Q: What surface of the target does this binder cover?

A: The target is a putative succinyl-CoA:3-ketoacid coenzyme A transferase subunit A from the Terrabacteria group. The 64-residue minibinder lies across a helix bearing aromatic side chains, a strand with accessible backbone, and neighbouring loops, one of them acidic. Every structure and binding outcome here comes from computation rather than experiment.

Q: The target sequence is: MAKILSPEEAVKLISSDSSIMIGGFGNIGNPKKMIDLIADTELKNLTIIANDLGTPNVGLGRLVRNRQIKQAIGSYFTYNTEAAELYFEGKLNLKMMPQGTFAESIRAGGCGIGGFYTRVGVGSEVTEGWETKEINGRQYVFVEPIKADFAILRAKKADRLGNLVYERTARNFNPIMATAAKFTIVEVDEIVEPGTFSPEEIVTPFIYVDVIVPVGRGE

The starting binder, our first reference, is: GESEIVLEFLRALNRYPDDAEMALYAMMKIGKKRGLDMKEYERLKAKAERYYANGEYDPEEISQ

Predicted starting complex, target first:
């Protein structure tokens, strides 16, 4: 049975020097309350695994500004101009990959796959130095799986066990990230009793959820 | 020189025509490798983007 905590209690579980998957795609499906609370802490040297880093002053962009992030891994970081500047200055490591490759790396981490070969990015500056292999006369690059110490996610509803239901496009990266972390914290609009969900509508089974954080609609 | 860097940026744009973020990331890696500061990077990137949008390039040179 997942533990129910306030956002303020849940943020205390996070440690410096850890890796954290953050759900969402742009402004959709983000654990906004938890992100803001992390920004208010002295947590440092974080590895952030996320689709994007927000914009300056917003969401994960606050962690960039606060210099809390050592490394970011994802797909859509360059519109945060502060992150780009820190990258050029050698003060923030950025590892970007195409969104499909990023998603598959997380899925591989969640299901115990040791990596995979893809043709995406072969020969480009982006994959310079990566392991390569010739398969059937074509060059491939090896992509490592992605796992994290924590996942901080957003769902629509949870039951008291920790089964999750998402809302439309707000699903995005949240379900695969839940499978790929050692400890998963989920912000939800509403907590319901077990048995409220039909089995078919449950997207994330409770075995992947450690903490539920009720934050209400729109947070 | 600058013309070589612009050509490398054009090649990055041509390699990722449907993935603007990867094209940008590739150009950032090129800029760092070439020792550009942020101001020089932004100026040369804008030049490459303008040339690419306007077709002001030799297709054979940027298809590498």

Judge the candidate with binder changes E21I and L24A: does binding drop?

A: No, predicted binding holds steady, so the reference stays. On helix 2, I21 still touches target Y76 but loses glutamate's hydrogen bonds to F77 and T78, while A24 hardly reaches T78. Those bonds appear dispensable here.

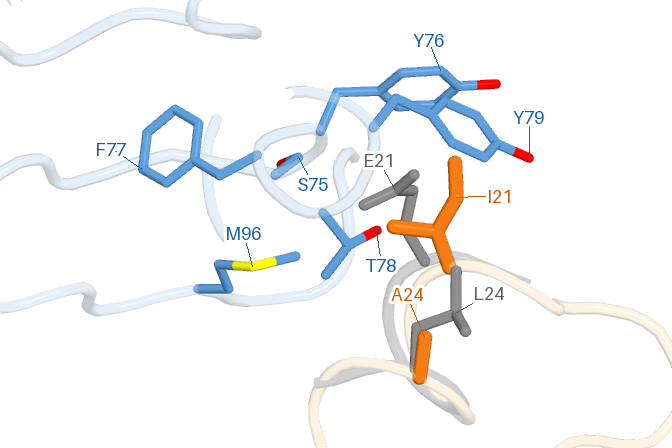
E21I and L24A near target Y76, F77 and T78, with old side chains gray, new ones orange and target residues blue. Only one of the repeated predictions is pictured each time, with dashes for its possible hydrogen bonds; the discussion ignores those that don't recur across predictions.

Q: Does M38Y sacrifice binding strength?

A: No, predicted strength improves, and this candidate becomes the reference. On helix 3, tyrosine keeps methionine's contacts with target E85 and F88 and adds A84. Its ring may cover the target helix better, though contacts also shift elsewhere.

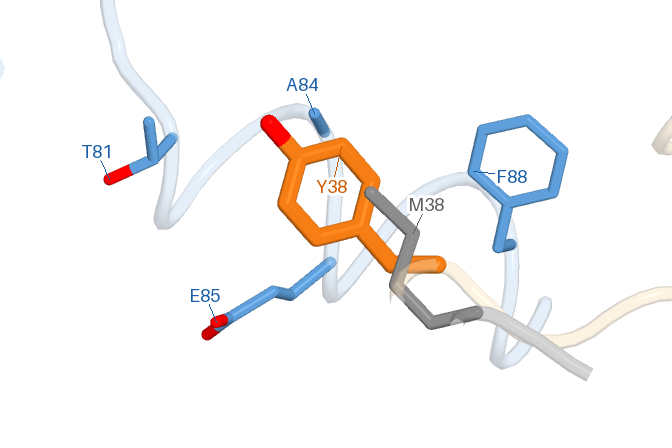
M38Y beside target A84, E85 and F88.

Q: Predict the consequence of K32F for target engagement.

A: Probably far weaker engagement, so K32 stays. This helix 2 lysine lies against target Y87 and F88. A ring might seem to suit such neighbours, but the candidate cannot be placed reliably, leaving its contacts unknown.

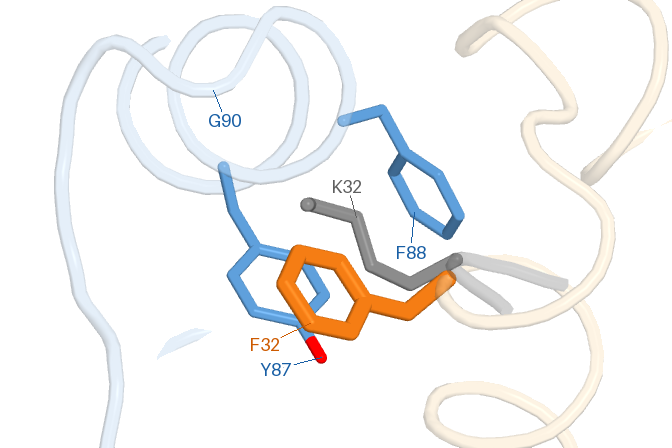
K32F laid onto the reference pose, near target Y87 and F88.

Q: In which direction does L24T shift affinity?

A: Upward; affinity likely rises, and the change is kept. Leucine only grazes target T78 in the reference, whereas the smaller, polar threonine settles against it, perhaps fitting that loop better. Binder R15 and Y16 also regain contact with target S124.

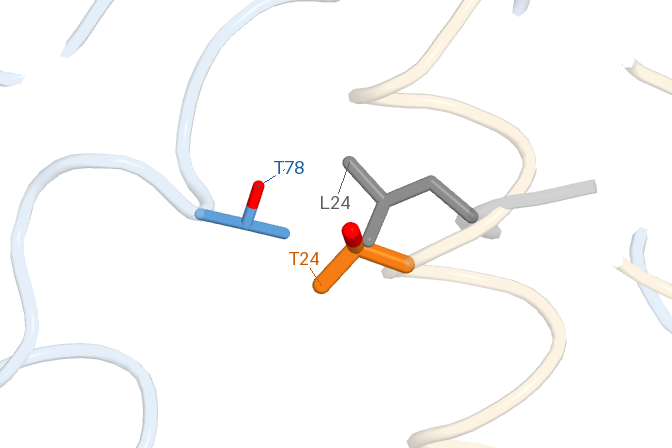
L24T beside target T78.

Q: If the binder carries G31Y, does binding get stronger?

A: No, it is predicted to weaken greatly, so G31 stays. This helix 2 glycine scarcely meets target F88, while tyrosine rests against it. The added contact does not explain the loss; possibly there is too little room for a ring.

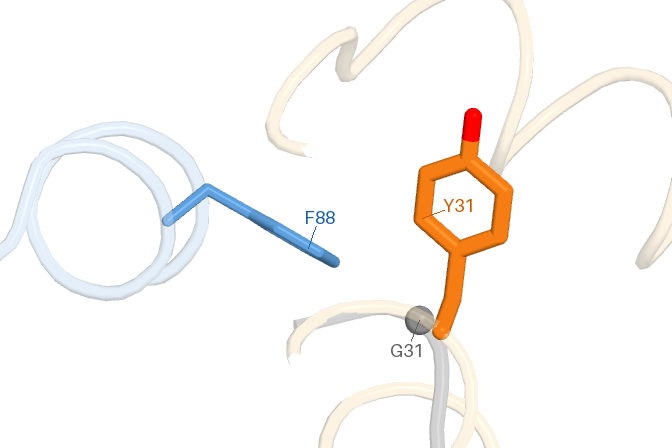
G31Y beside target F88.

Q: Judge the K32W candidate: does binding drop?

A: Yes, predicted binding drops, and the reference stands. Tryptophan still contacts target Y87 and F88 but loses lysine's hydrogen bond to the Y87 backbone. Together with K32F, this suggests that a flexible chain with a polar tip suits the site better than a ring.

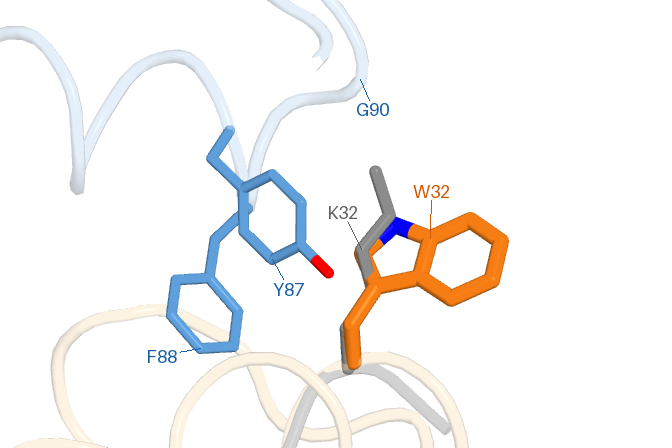
K32W beside target Y87 and F88.

Q: Do Y16L and Y41F together sacrifice binding strength?

A: No, computed strength improves, and both enter the reference. In a binder loop, L16 touches target S124 without tyrosine's hydrogen bond. On helix 3, F41 sheds the hydroxyl and stays against target F88. The contacts offer no clear explanation, and neither change can take the credit alone.

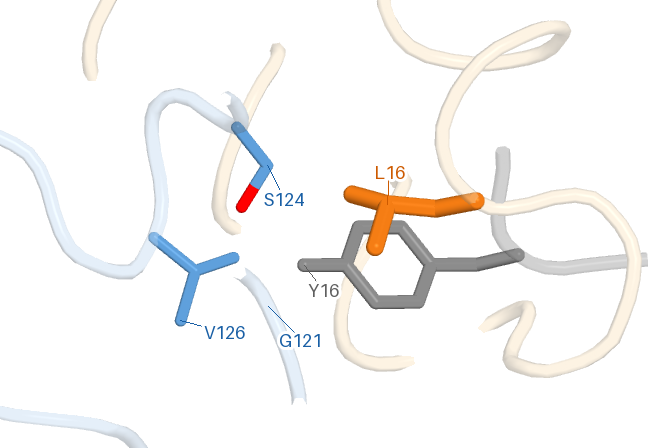
Y16L near target G121, S124 and V126.

Q: What does A12R mean for target engagement?

A: Probably much weaker engagement, so A12 stays. This helix 1 alanine just brushes target E125. Arginine could in principle pair with that acid, but no dependable bound arrangement emerges. Its bulk may be the obstacle.

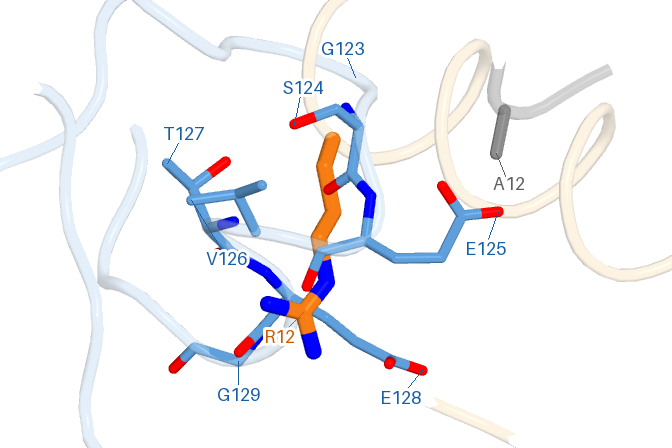
A12R laid onto the reference pose, near target S124, E125 and E128.

Q: Predict the direction in which Y25L shifts affinity.

A: Downward; affinity likely drops, and Y25 is retained. From helix 2, tyrosine lies along the target strand and hydrogen-bonds to the backbone of L94 and M96. Leucine keeps contact with M96 and V126 but loses both bonds, suggesting that hydrophobicity alone is not enough.

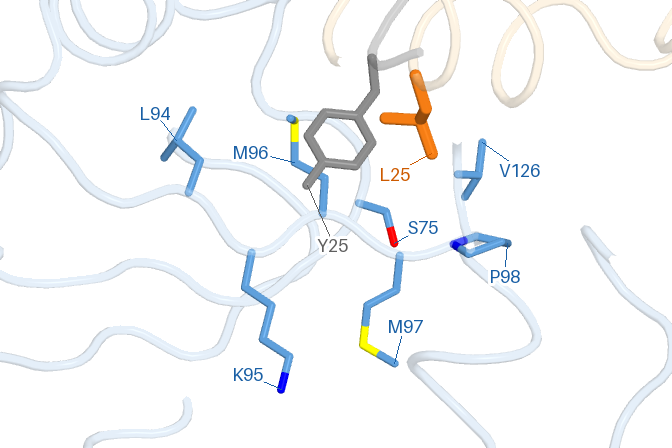
Y25L beside target L94, K95, M96 and V126.

Q: With D37R, does binding get stronger?

A: No, it is expected to weaken sharply, so D37 stays. This loop aspartate makes only marginal contact with target F88, and the candidate has no trustworthy placement. Reversing the charge might disturb the binder's turn into helix 3.

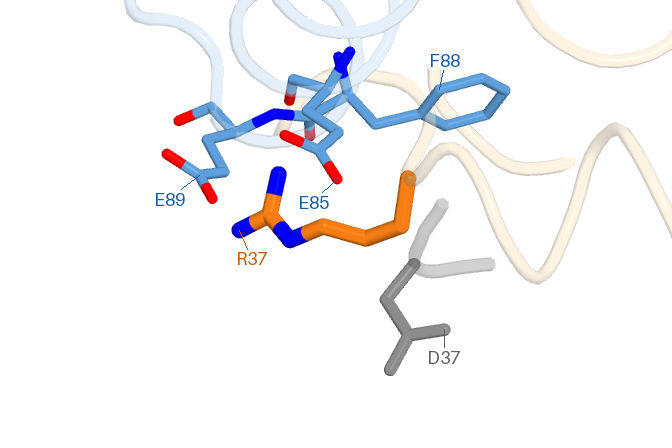
D37R laid onto the reference pose, near target E85, F88 and E89.

Q: Judge M22Y: does binding drop?

A: Yes, modelled binding drops, so M22 stays. This helix 2 methionine nestles among target S75, M96, M97, P98 and V126. Tyrosine loses S75 and M96, and binder Y25 loses its bond to target M96. A rigid ring probably follows this surface less well.

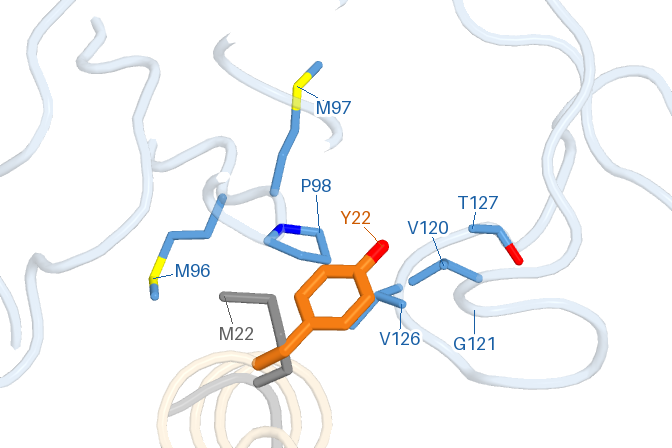
M22Y beside target M96, M97, P98 and V126.

Q: Does L36W sacrifice binding strength?

A: Yes, predicted strength is sacrificed, and the reference stands. Leucine and tryptophan alike only skim target F88 from the binder loop, so the contacts do not explain the loss.

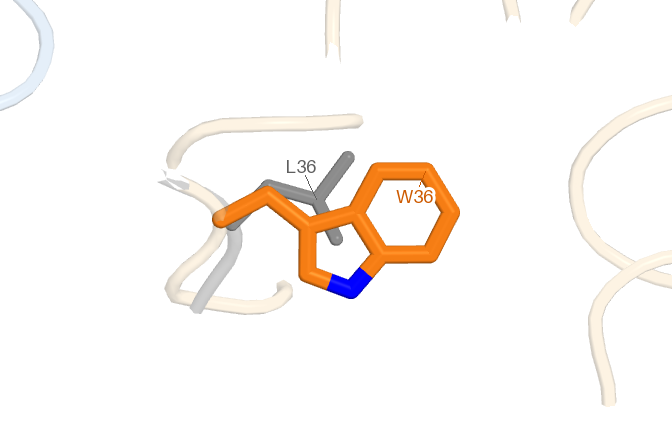
L36W, with no target residue close enough to be drawn.

Q: Predict the consequence of E21N for target engagement.

A: Probably no real change, so E21 stays. The shorter, neutral asparagine keeps contact with target Y76 and a hydrogen bond to T78, trading backbone bonds at F77 and T78 for one at S75. The negative charge seems unnecessary.

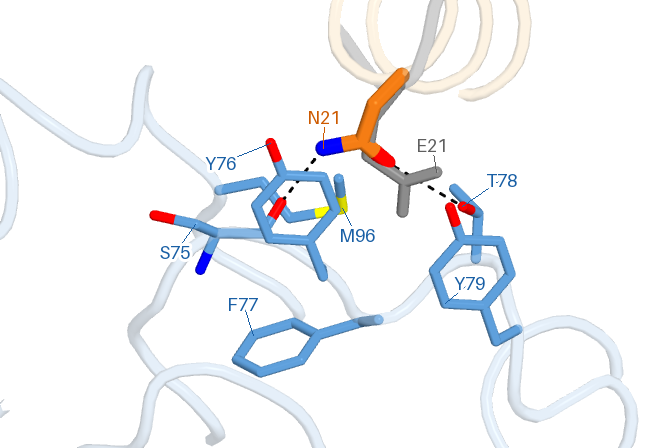
E21N beside target S75, Y76, F77 and T78.

Q: Which way do E21L and M22S together shift affinity?

A: Downward; affinity likely falls, and neither is kept. L21 retains only target Y76, while little S22 hardly reaches P98 and V126. Binder Y25 also moves its hydrogen bonds from the target strand to S75 and Y76. Given the tolerance at position 21, losing methionine is the likelier cause, though it is not isolated.

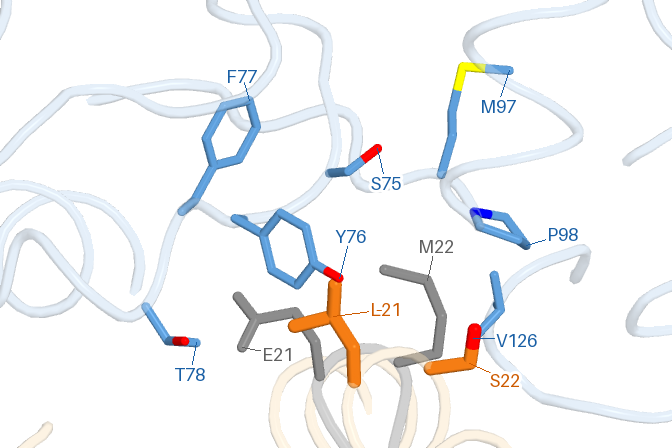
E21L and M22S near target Y76, P98 and V126.

Q: If the binder carries Y25V and K29W, does binding get stronger?

A: No, it is predicted to weaken greatly, and the reference stands. V25 loses the hydrogen bonds to the target strand. Further along helix 2, W29 touches target E125 and E128 but gives up lysine's bond to the E125 backbone, along with a positive charge beside this acidic loop. Either change or both may be responsible.

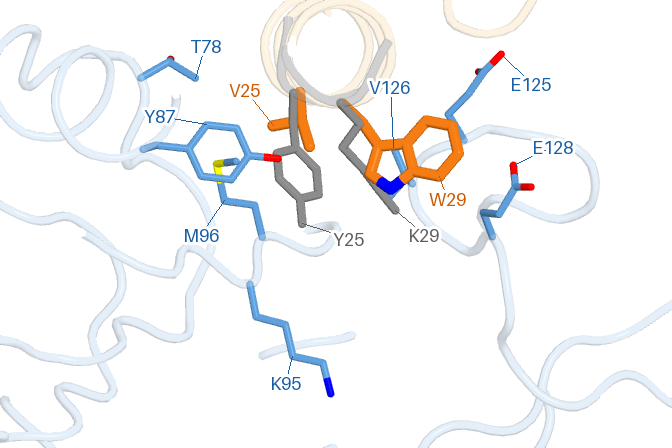
Y25V and K29W near target M96, E125, V126 and E128.

Q: Judge L36A with D37T: does binding drop?

A: Yes, predicted binding drops steeply, so neither is kept. Both original residues sit at the fringe of target F88, and the candidate's placement is uncertain. Alongside L36W and D37R, this suggests that the loop helps position the binder's helices.

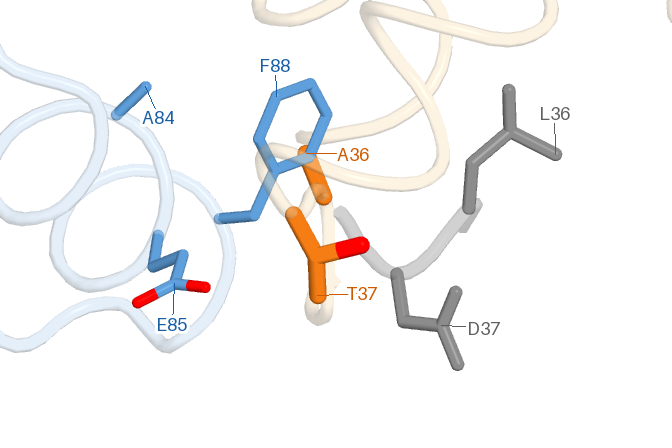
L36A and D37T laid onto the reference pose, near target A84, E85 and F88.

Q: Which candidate ranks best overall?

A: The one carrying Y16L, L24T, M38Y and Y41F. It is predicted to bind far better than the start, with a confidently modelled interface.

Its sequence is: GESEIVLEFLRALNRLPDDAEMATYAMMKIGKKRGLDYKEFERLKAKAERYYANGEYDPEEISQ

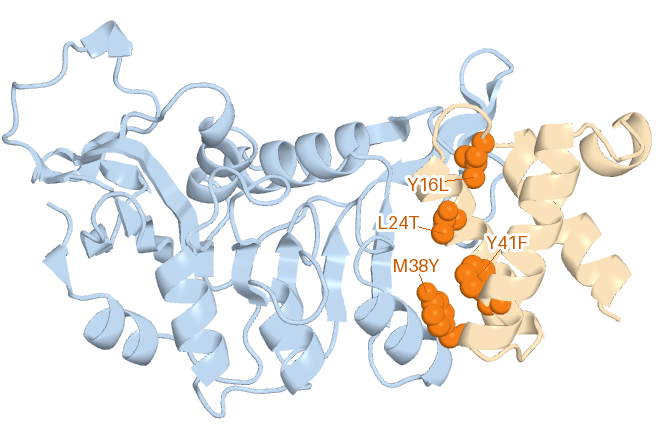
The whole final complex, with the target pale blue, the binder pale orange and side chains that differ from the start as orange spheres.

Q: What does this target want from a binder?

A: The predictions favor an interface carried by helix 2: flexible M22 against target M96 to P98, Y25 bonding to the strand backbone, and compact T24 against target T78. Binder K29 and K33 meet target E125 and E128, while K32 reaches the Y87 backbone. Target F88 is surrounded by binder M28, Y38 and F41, with tyrosine preferred over methionine at 38. Binder L16 and F41 are favored as a pair, and position 21 is comparatively forgiving.

The predictions disfavor aromatic rings at binder positions 22, 31 and 32, aliphatic replacements for Y25, and arginine at 12. They also favor leaving binder L36 and D37 alone, however little those residues touch the target.